Interviewer: An arginine projects from a helix at a site otherwise made of strands and loops. The target is filamentous hemagglutinin, and the design is a 93-residue minibinder.

The target sequence: MPKIHVMSVIGSAVPAPLRADGLLACWYVVSDGVAVGGPFTSRAAAQLTASRETHRTAQHSTQH

The starting binder: GYTAKERQDITVVKDNAIDSGRFINDPDHWKGFTKKELEKRLRQAKDGHRVLKRVGKKLEKESGNPVFTALVKKYEPIFKKFERALAEQAASR

Backbone model:
Amino acid sequence: MPKIHVMSVIGSAVPAPLRADGLLACWYVVSDGVAVGGPFTSRAAAQLTASRETHRTAQHSTQH
Amino acid sequence: GYTAKERQDITVVKDNAIDSGRFINDPDHWKGFTKKELEKRLRQAKDGHRVLKRVGKKLEKESGNPVFTALVKKYEPIFKKFERALAEQAASR
């Protein structure tokens, strides 16, 4: 079962447009080490997306 | 102004510490990460900690406000544990 997590990045890993806007950080939704959502400018937005992806994945996995 | 920016940056420090702690405390968070990705994340974590220290120095110099630097120091043990965990996971791949 894939695990879906919120991951934060700070500094040079933040995409250039967001750094130009003065943001120190952004958030990604990660599944099995691969970013599947983002960049988000708030942790709450990333968490909401991660919850949606967890529910979607669980529905497909339980049906066979 | 920089006061609103300062509040946003304080939230960033706190949120990053929360996210780092979750990765340290749940072994399933490491599932699927390759050695290459873990090494990239280690470099990013070290850079991020350095950036936070630099921002704190700048804020203290410009505004006299030590709060950001104090927060970075407060959460430094979590940042260091996260860096160590990344290095250990990368070495085990």

How are the edits judged?

Designer: Each effect is inferred from how a predicted complex is rated, so structures and outcomes alike are computed, not measured.

Interviewer: What comes of leucine in place of Glu37, in the binder's second helix?

Designer: The calculation has no real preference. Glutamate grazes the target's Gly33 and leucine rests against it, while binder Asp19 stops packing against target Ser8. The starting design remains the current lead.

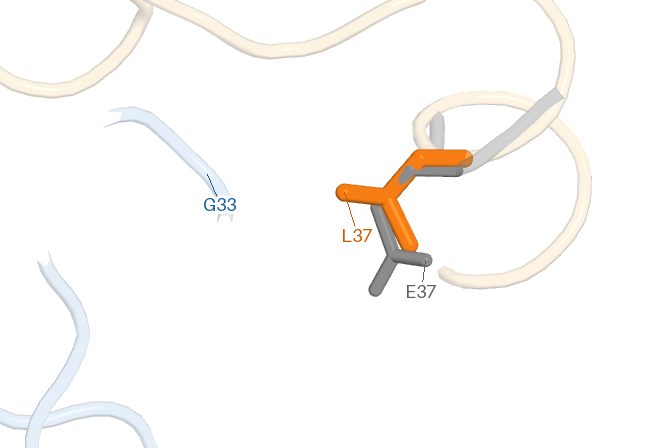
Leucine in place of Glu37 near target Gly33, with the old side chain gray, the new one orange and the target blue. In every panel, a dashed line is a polar contact in that particular model; the description keeps to bonds found in a majority of the models.

Interviewer: And methionine in place of Phe23, in the first helix?

Designer: It is neither favored nor disfavored. Either side chain only brushes the target's His5, and phenylalanine stays.

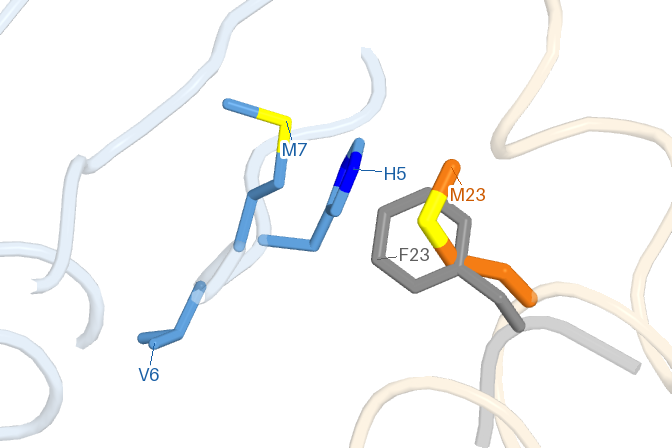
Methionine in place of Phe23, with target His5, Val6 and Met7.

Interviewer: On that helix, what about leucine in place of Asn16 with isoleucine in place of Asp19?

Designer: The pair is strongly disfavored. Both original residues hydrogen-bond to the target's Ser8, and Asp19 also bonds to its Trp27 and forms a salt bridge with that arginine, Arg43. The variant has no reliable placement. Hydrocarbon side chains cannot supply those polar bonds, a likely cause, though the trial doesn't separate the edits.

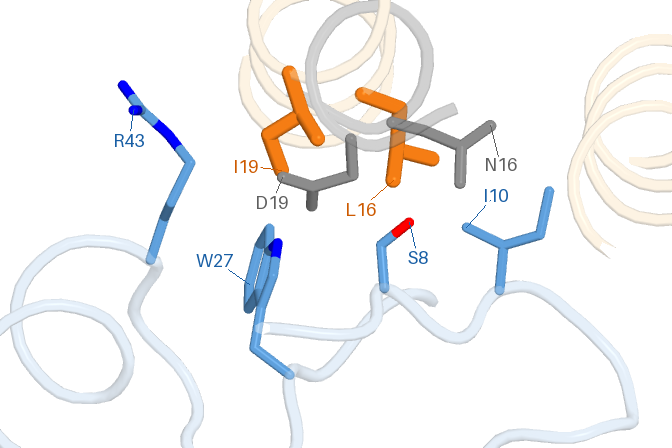
Leucine in place of Asn16 and isoleucine in place of Asp19, with target Ser8, Ile10, Trp27 and Arg43.

Interviewer: In the second helix, asparagine in place of Gly48 and alanine in place of Leu52?

Designer: The calculation strongly disfavors them and cannot position the binder with confidence. Gly48 lies just against the target's Ile10, while Leu52 covers Ile10 and Leu24. Crowding at the glycine, lost hydrophobic cover, or both could be responsible.

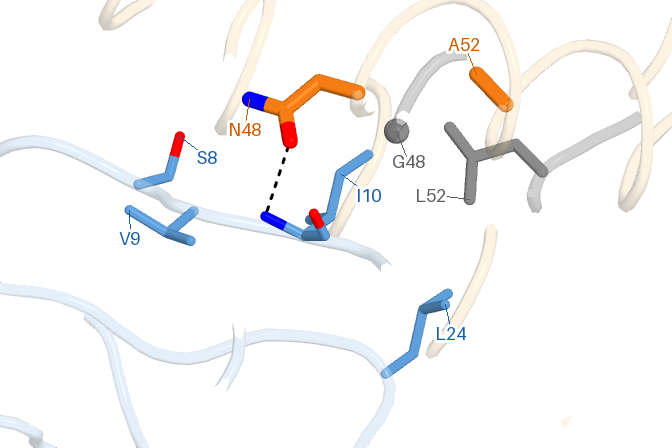
Asparagine in place of Gly48 and alanine in place of Leu52, with target Ile10 and Leu24.

Interviewer: How does lysine in place of Asn16 fare?

Designer: About level with the current lead, so it isn't kept. Lysine still leans on target Ile10 but gives up the hydrogen bond to Ser8, suggesting that this bond is dispensable here.

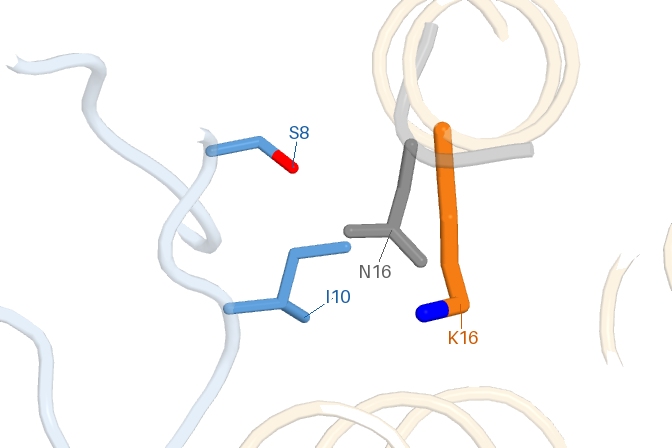
Lysine in place of Asn16, with target Ser8 and Ile10.

Interviewer: In the binder's loop, serine in place of Lys31 and tryptophan in place of Phe33?

Designer: The calculation is indifferent. Tryptophan keeps phenylalanine's contacts with target Val30 and Gly33 and adds Met7 and Asp32, while serine loses lysine's faint touch. Binder Asp19 also loses its Trp27 bond and Ser8 packing, so gains and losses may cancel.

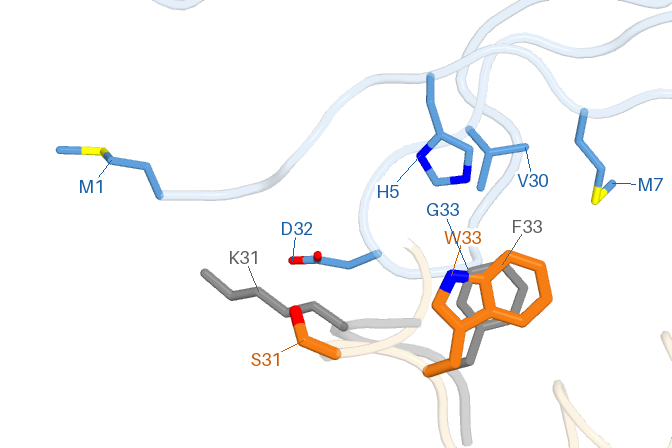
Serine in place of Lys31 and tryptophan in place of Phe33, with target Met7, Val30, Asp32 and Gly33.

Interviewer: Proline in place of Asp19?

Designer: That is strongly disfavored, leaving the pose uncertain. Proline removes the carboxylate that engages target Ser8, Trp27 and Arg43, and it tends to disrupt helices. Either could explain the result.

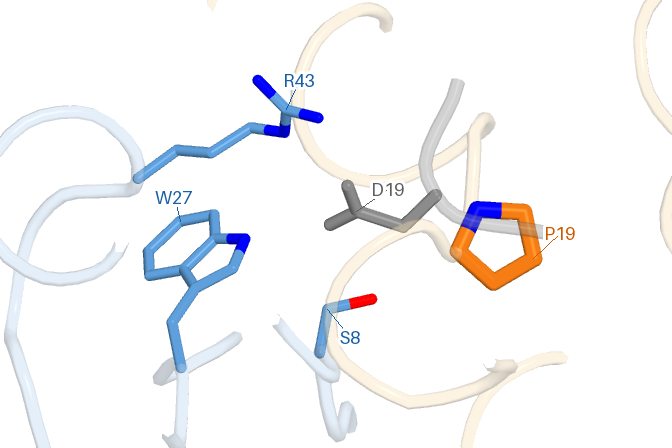
Proline in place of Asp19, overlaid on the earlier pose, with target Ser8, Trp27 and Arg43.

Interviewer: And tyrosine in place of Asp47, in the second helix?

Designer: The calculation disfavors it heavily. Aspartate hydrogen-bonds to both the backbone and side chain of the target's Ser12. The variant gives no dependable complex, perhaps because a bulky ring cannot reproduce that close polar fit.

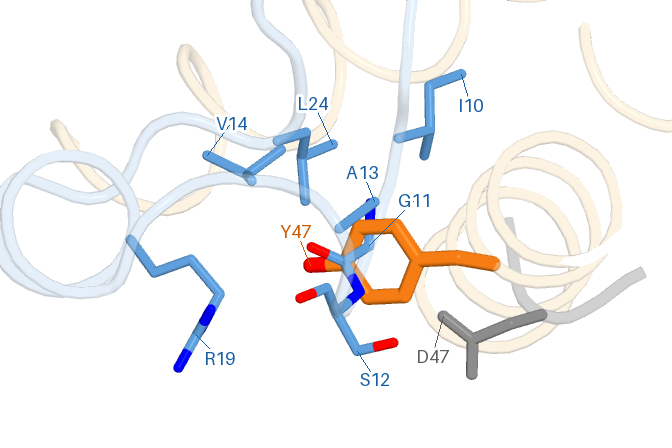
Tyrosine in place of Asp47, overlaid on the earlier pose, with target Gly11, Ser12 and Ala13.

Interviewer: A turn away, tyrosine in place of Gln44?

Designer: It comes out about even and is not carried forward. Tyrosine lies against the target's Ala13 as glutamine does, so there appears to be room for a ring.

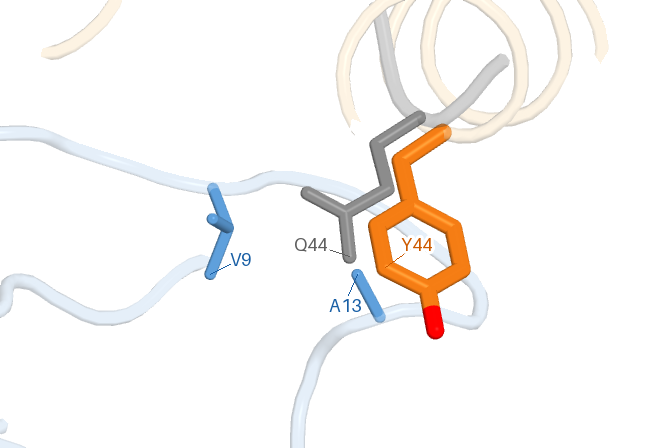
Tyrosine in place of Gln44, with target Val9 and Ala13.

Interviewer: What about arginine in place of Gln44?

Designer: Arginine is disfavored by the calculation. Glutamine's contact with target Ala13 gives way to an uncertain pose. Since tyrosine is tolerated, positive charge beside a nonpolar patch seems a likelier problem than size.

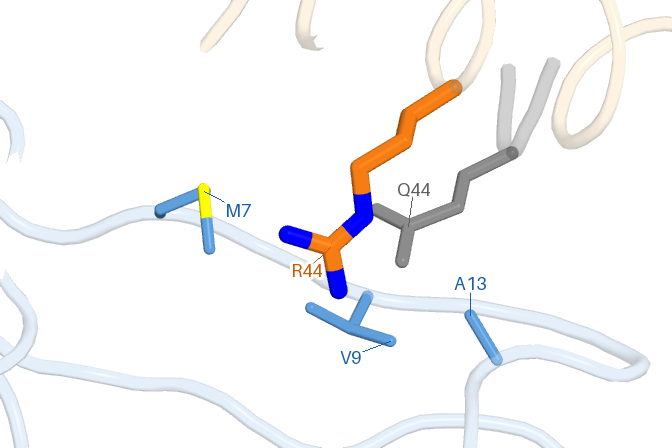
Arginine in place of Gln44, with target Met7, Val9 and Ala13.

Interviewer: Histidine in place of Asn16?

Designer: The calculation strongly favors it, and it becomes the current lead. Like asparagine, histidine bonds to target Ser8 and sits against Ile10. Elsewhere, binder His29 and Lys31 gain backbone hydrogen bonds to target His5 and Gly33 respectively, and binder Phe33 reaches Met7, although binder Val12 leaves Ile10. The compact polar ring may seat the helix so that the loop fits more closely.

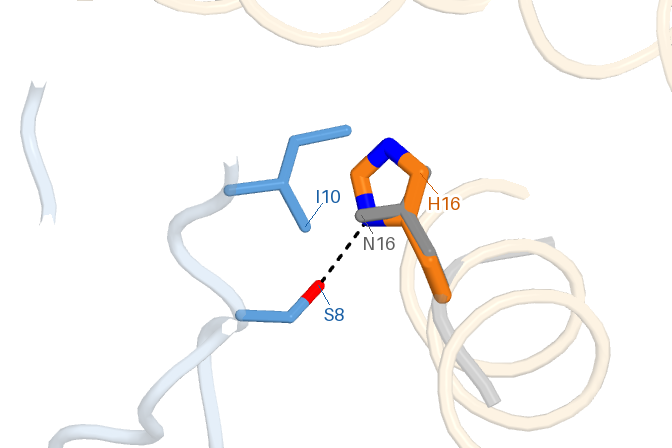
Histidine in place of Asn16, with target Ser8 and Ile10.

Interviewer: From there, valine in place of Asp28 in the loop, plus valine in place of Gly48?

Designer: Together they are strongly disfavored, with no trustworthy pose. Asp28 lies against the target's Lys3, and Gly48 skims Ile10 and Gly11. Removing an acid near lysine could matter, as could forcing a branched side chain into a tight space.

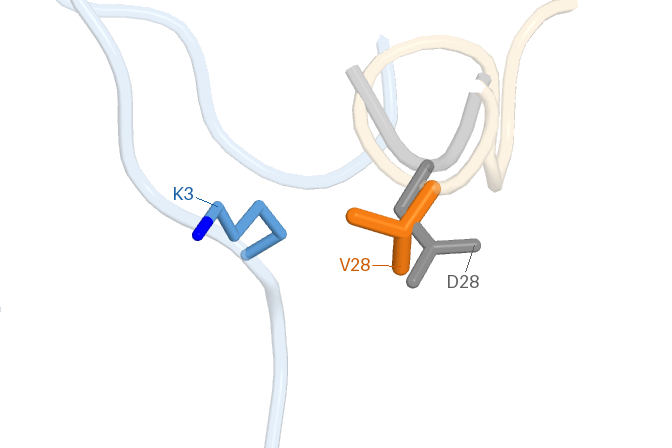
Valine in place of Asp28, with target Lys3.

Interviewer: Tyrosine in place of His16, with serine in place of Lys31?

Designer: This combination is disfavored. Serine keeps the backbone bond to target Gly33 and adds a bond to Asp32. Tyrosine retains Ile10 but loses the Ser8 bond, and binder Phe23 comes away from target His5 and Met7. The larger ring may shift the helix, but its effect isn't isolated.

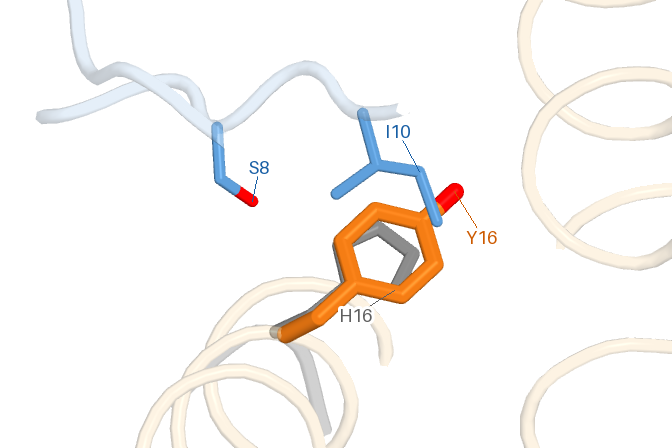
Tyrosine in place of His16, with target Ser8 and Ile10.

Interviewer: What happens with leucine in place of His29, in the loop?

Designer: It is favored by the calculation and joins His16 in the current lead. The backbone bond and packing with target His5 persist, and leucine also meets Lys3, plausibly suiting the hydrocarbon stretch of that lysine.

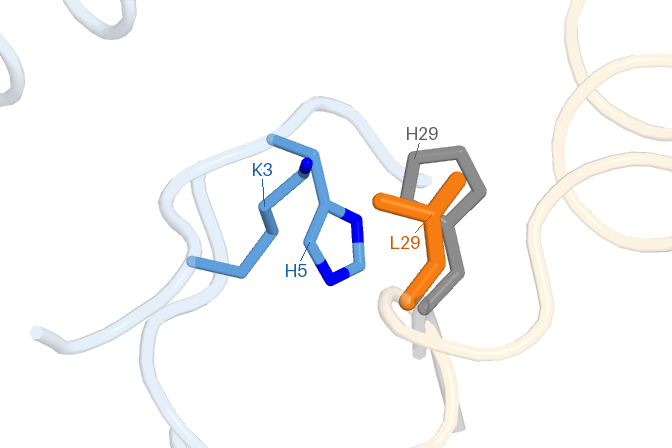
Leucine in place of His29, with target Lys3 and His5.

Interviewer: Tyrosine in place of His16, now with methionine in place of Phe23?

Designer: The calculation disfavors the pair. Tyrosine again lacks the bond to target Ser8, and methionine keeps His5 but loses Met7. Tyrosine is the shared suspect, though Phe23 now packs more fully than at the start, so replacing it may also cost something.

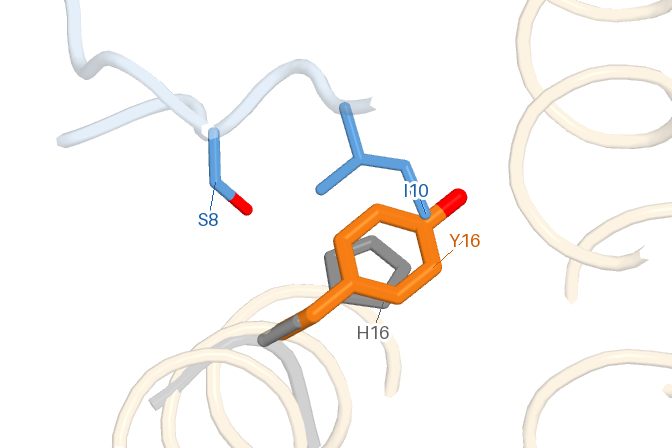
Tyrosine in place of His16, beside target Ser8 and Ile10.

Interviewer: In the first helix, leucine in place of Asp9 and asparagine in place of Arg22?

Designer: They are favored, and both enter the current lead. Asparagine removes a positive charge near the target's Arg43, which may ease repulsion. Leucine touches target Leu24 less than aspartate does, but binder Gln8 now bonds to the backbone of Gly22 and Leu24 and rests on Leu23. Binder Lys5 and Phe68 lose their packing on that loop. Neither edit can take the credit alone.

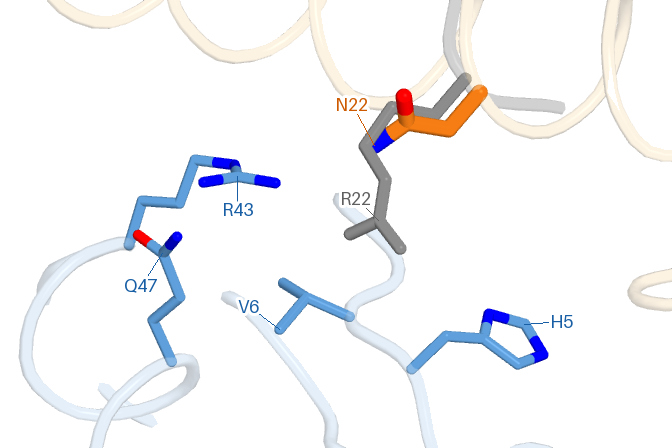
Asparagine in place of Arg22, with target His5, Val6, Arg43 and Gln47.

Interviewer: And tyrosine in place of Val55, in the second helix?

Designer: The calculation rates them about equally. Both contact the target's Leu24, the larger ring brings no evident benefit, and valine stays.

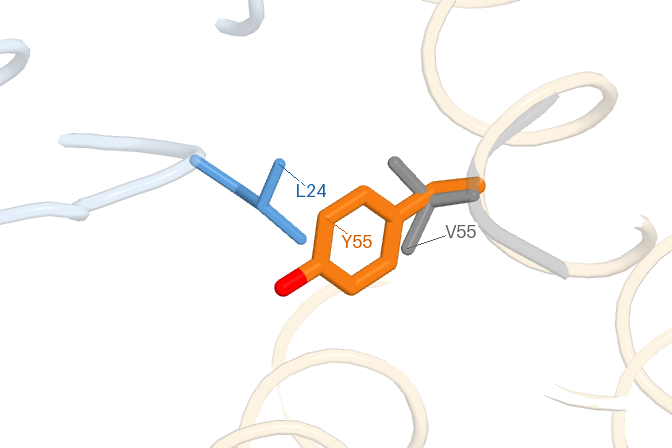
Tyrosine in place of Val55, with target Leu24.

Interviewer: Which design ranks highest overall?

Designer: The one carrying Leu9, His16, Asn22 and Leu29. It is strongly favored over the start, and its interface is confidently predicted.

Its sequence: GYTAKERQLITVVKDHAIDSGNFINDPDLWKGFTKKELEKRLRQAKDGHRVLKRVGKKLEKESGNPVFTALVKKYEPIFKKFERALAEQAASR

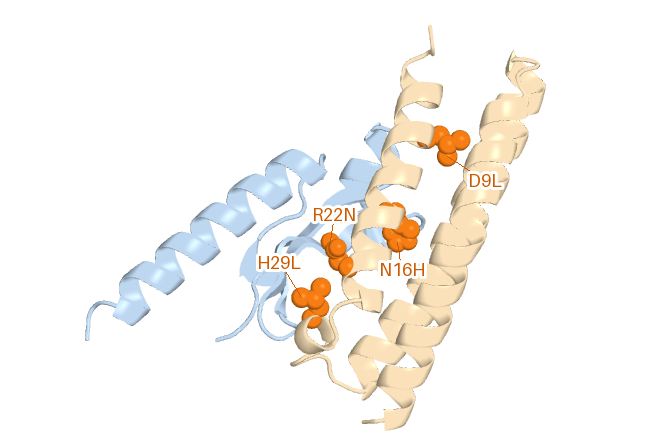
The whole final complex, with the target pale blue, the binder pale orange and side chains that differ from the start as orange spheres.

Interviewer: So what does this target want from a binder?

Designer: The predictions favor precise polar contacts flanked by hydrophobic packing. On the binder, that means histidine at 16 against the target's Ser8 and Ile10, aspartate at 19 for Ser8, Trp27 and Arg43, and aspartate at 47 for Ser12. Leucine is preferred at 29, beside target Lys3 and His5. The top design also pairs its Asp26 and Asp28 with Lys3, sets its Phe23 and Phe33 against Met7, and uses its Val12, Leu52 and Val55 to cover the Ile10 and Leu24 patch. A neutral residue at 22 with leucine at 9 is favored as a pair.

The predictions argue against proline at 19, tyrosine at 47 and arginine at 44. On the weaker evidence of paired edits, they also discourage tyrosine at 16, making both 16 and 19 hydrophobic, and enlarging Gly48 while trimming Leu52 or removing the acid at 28.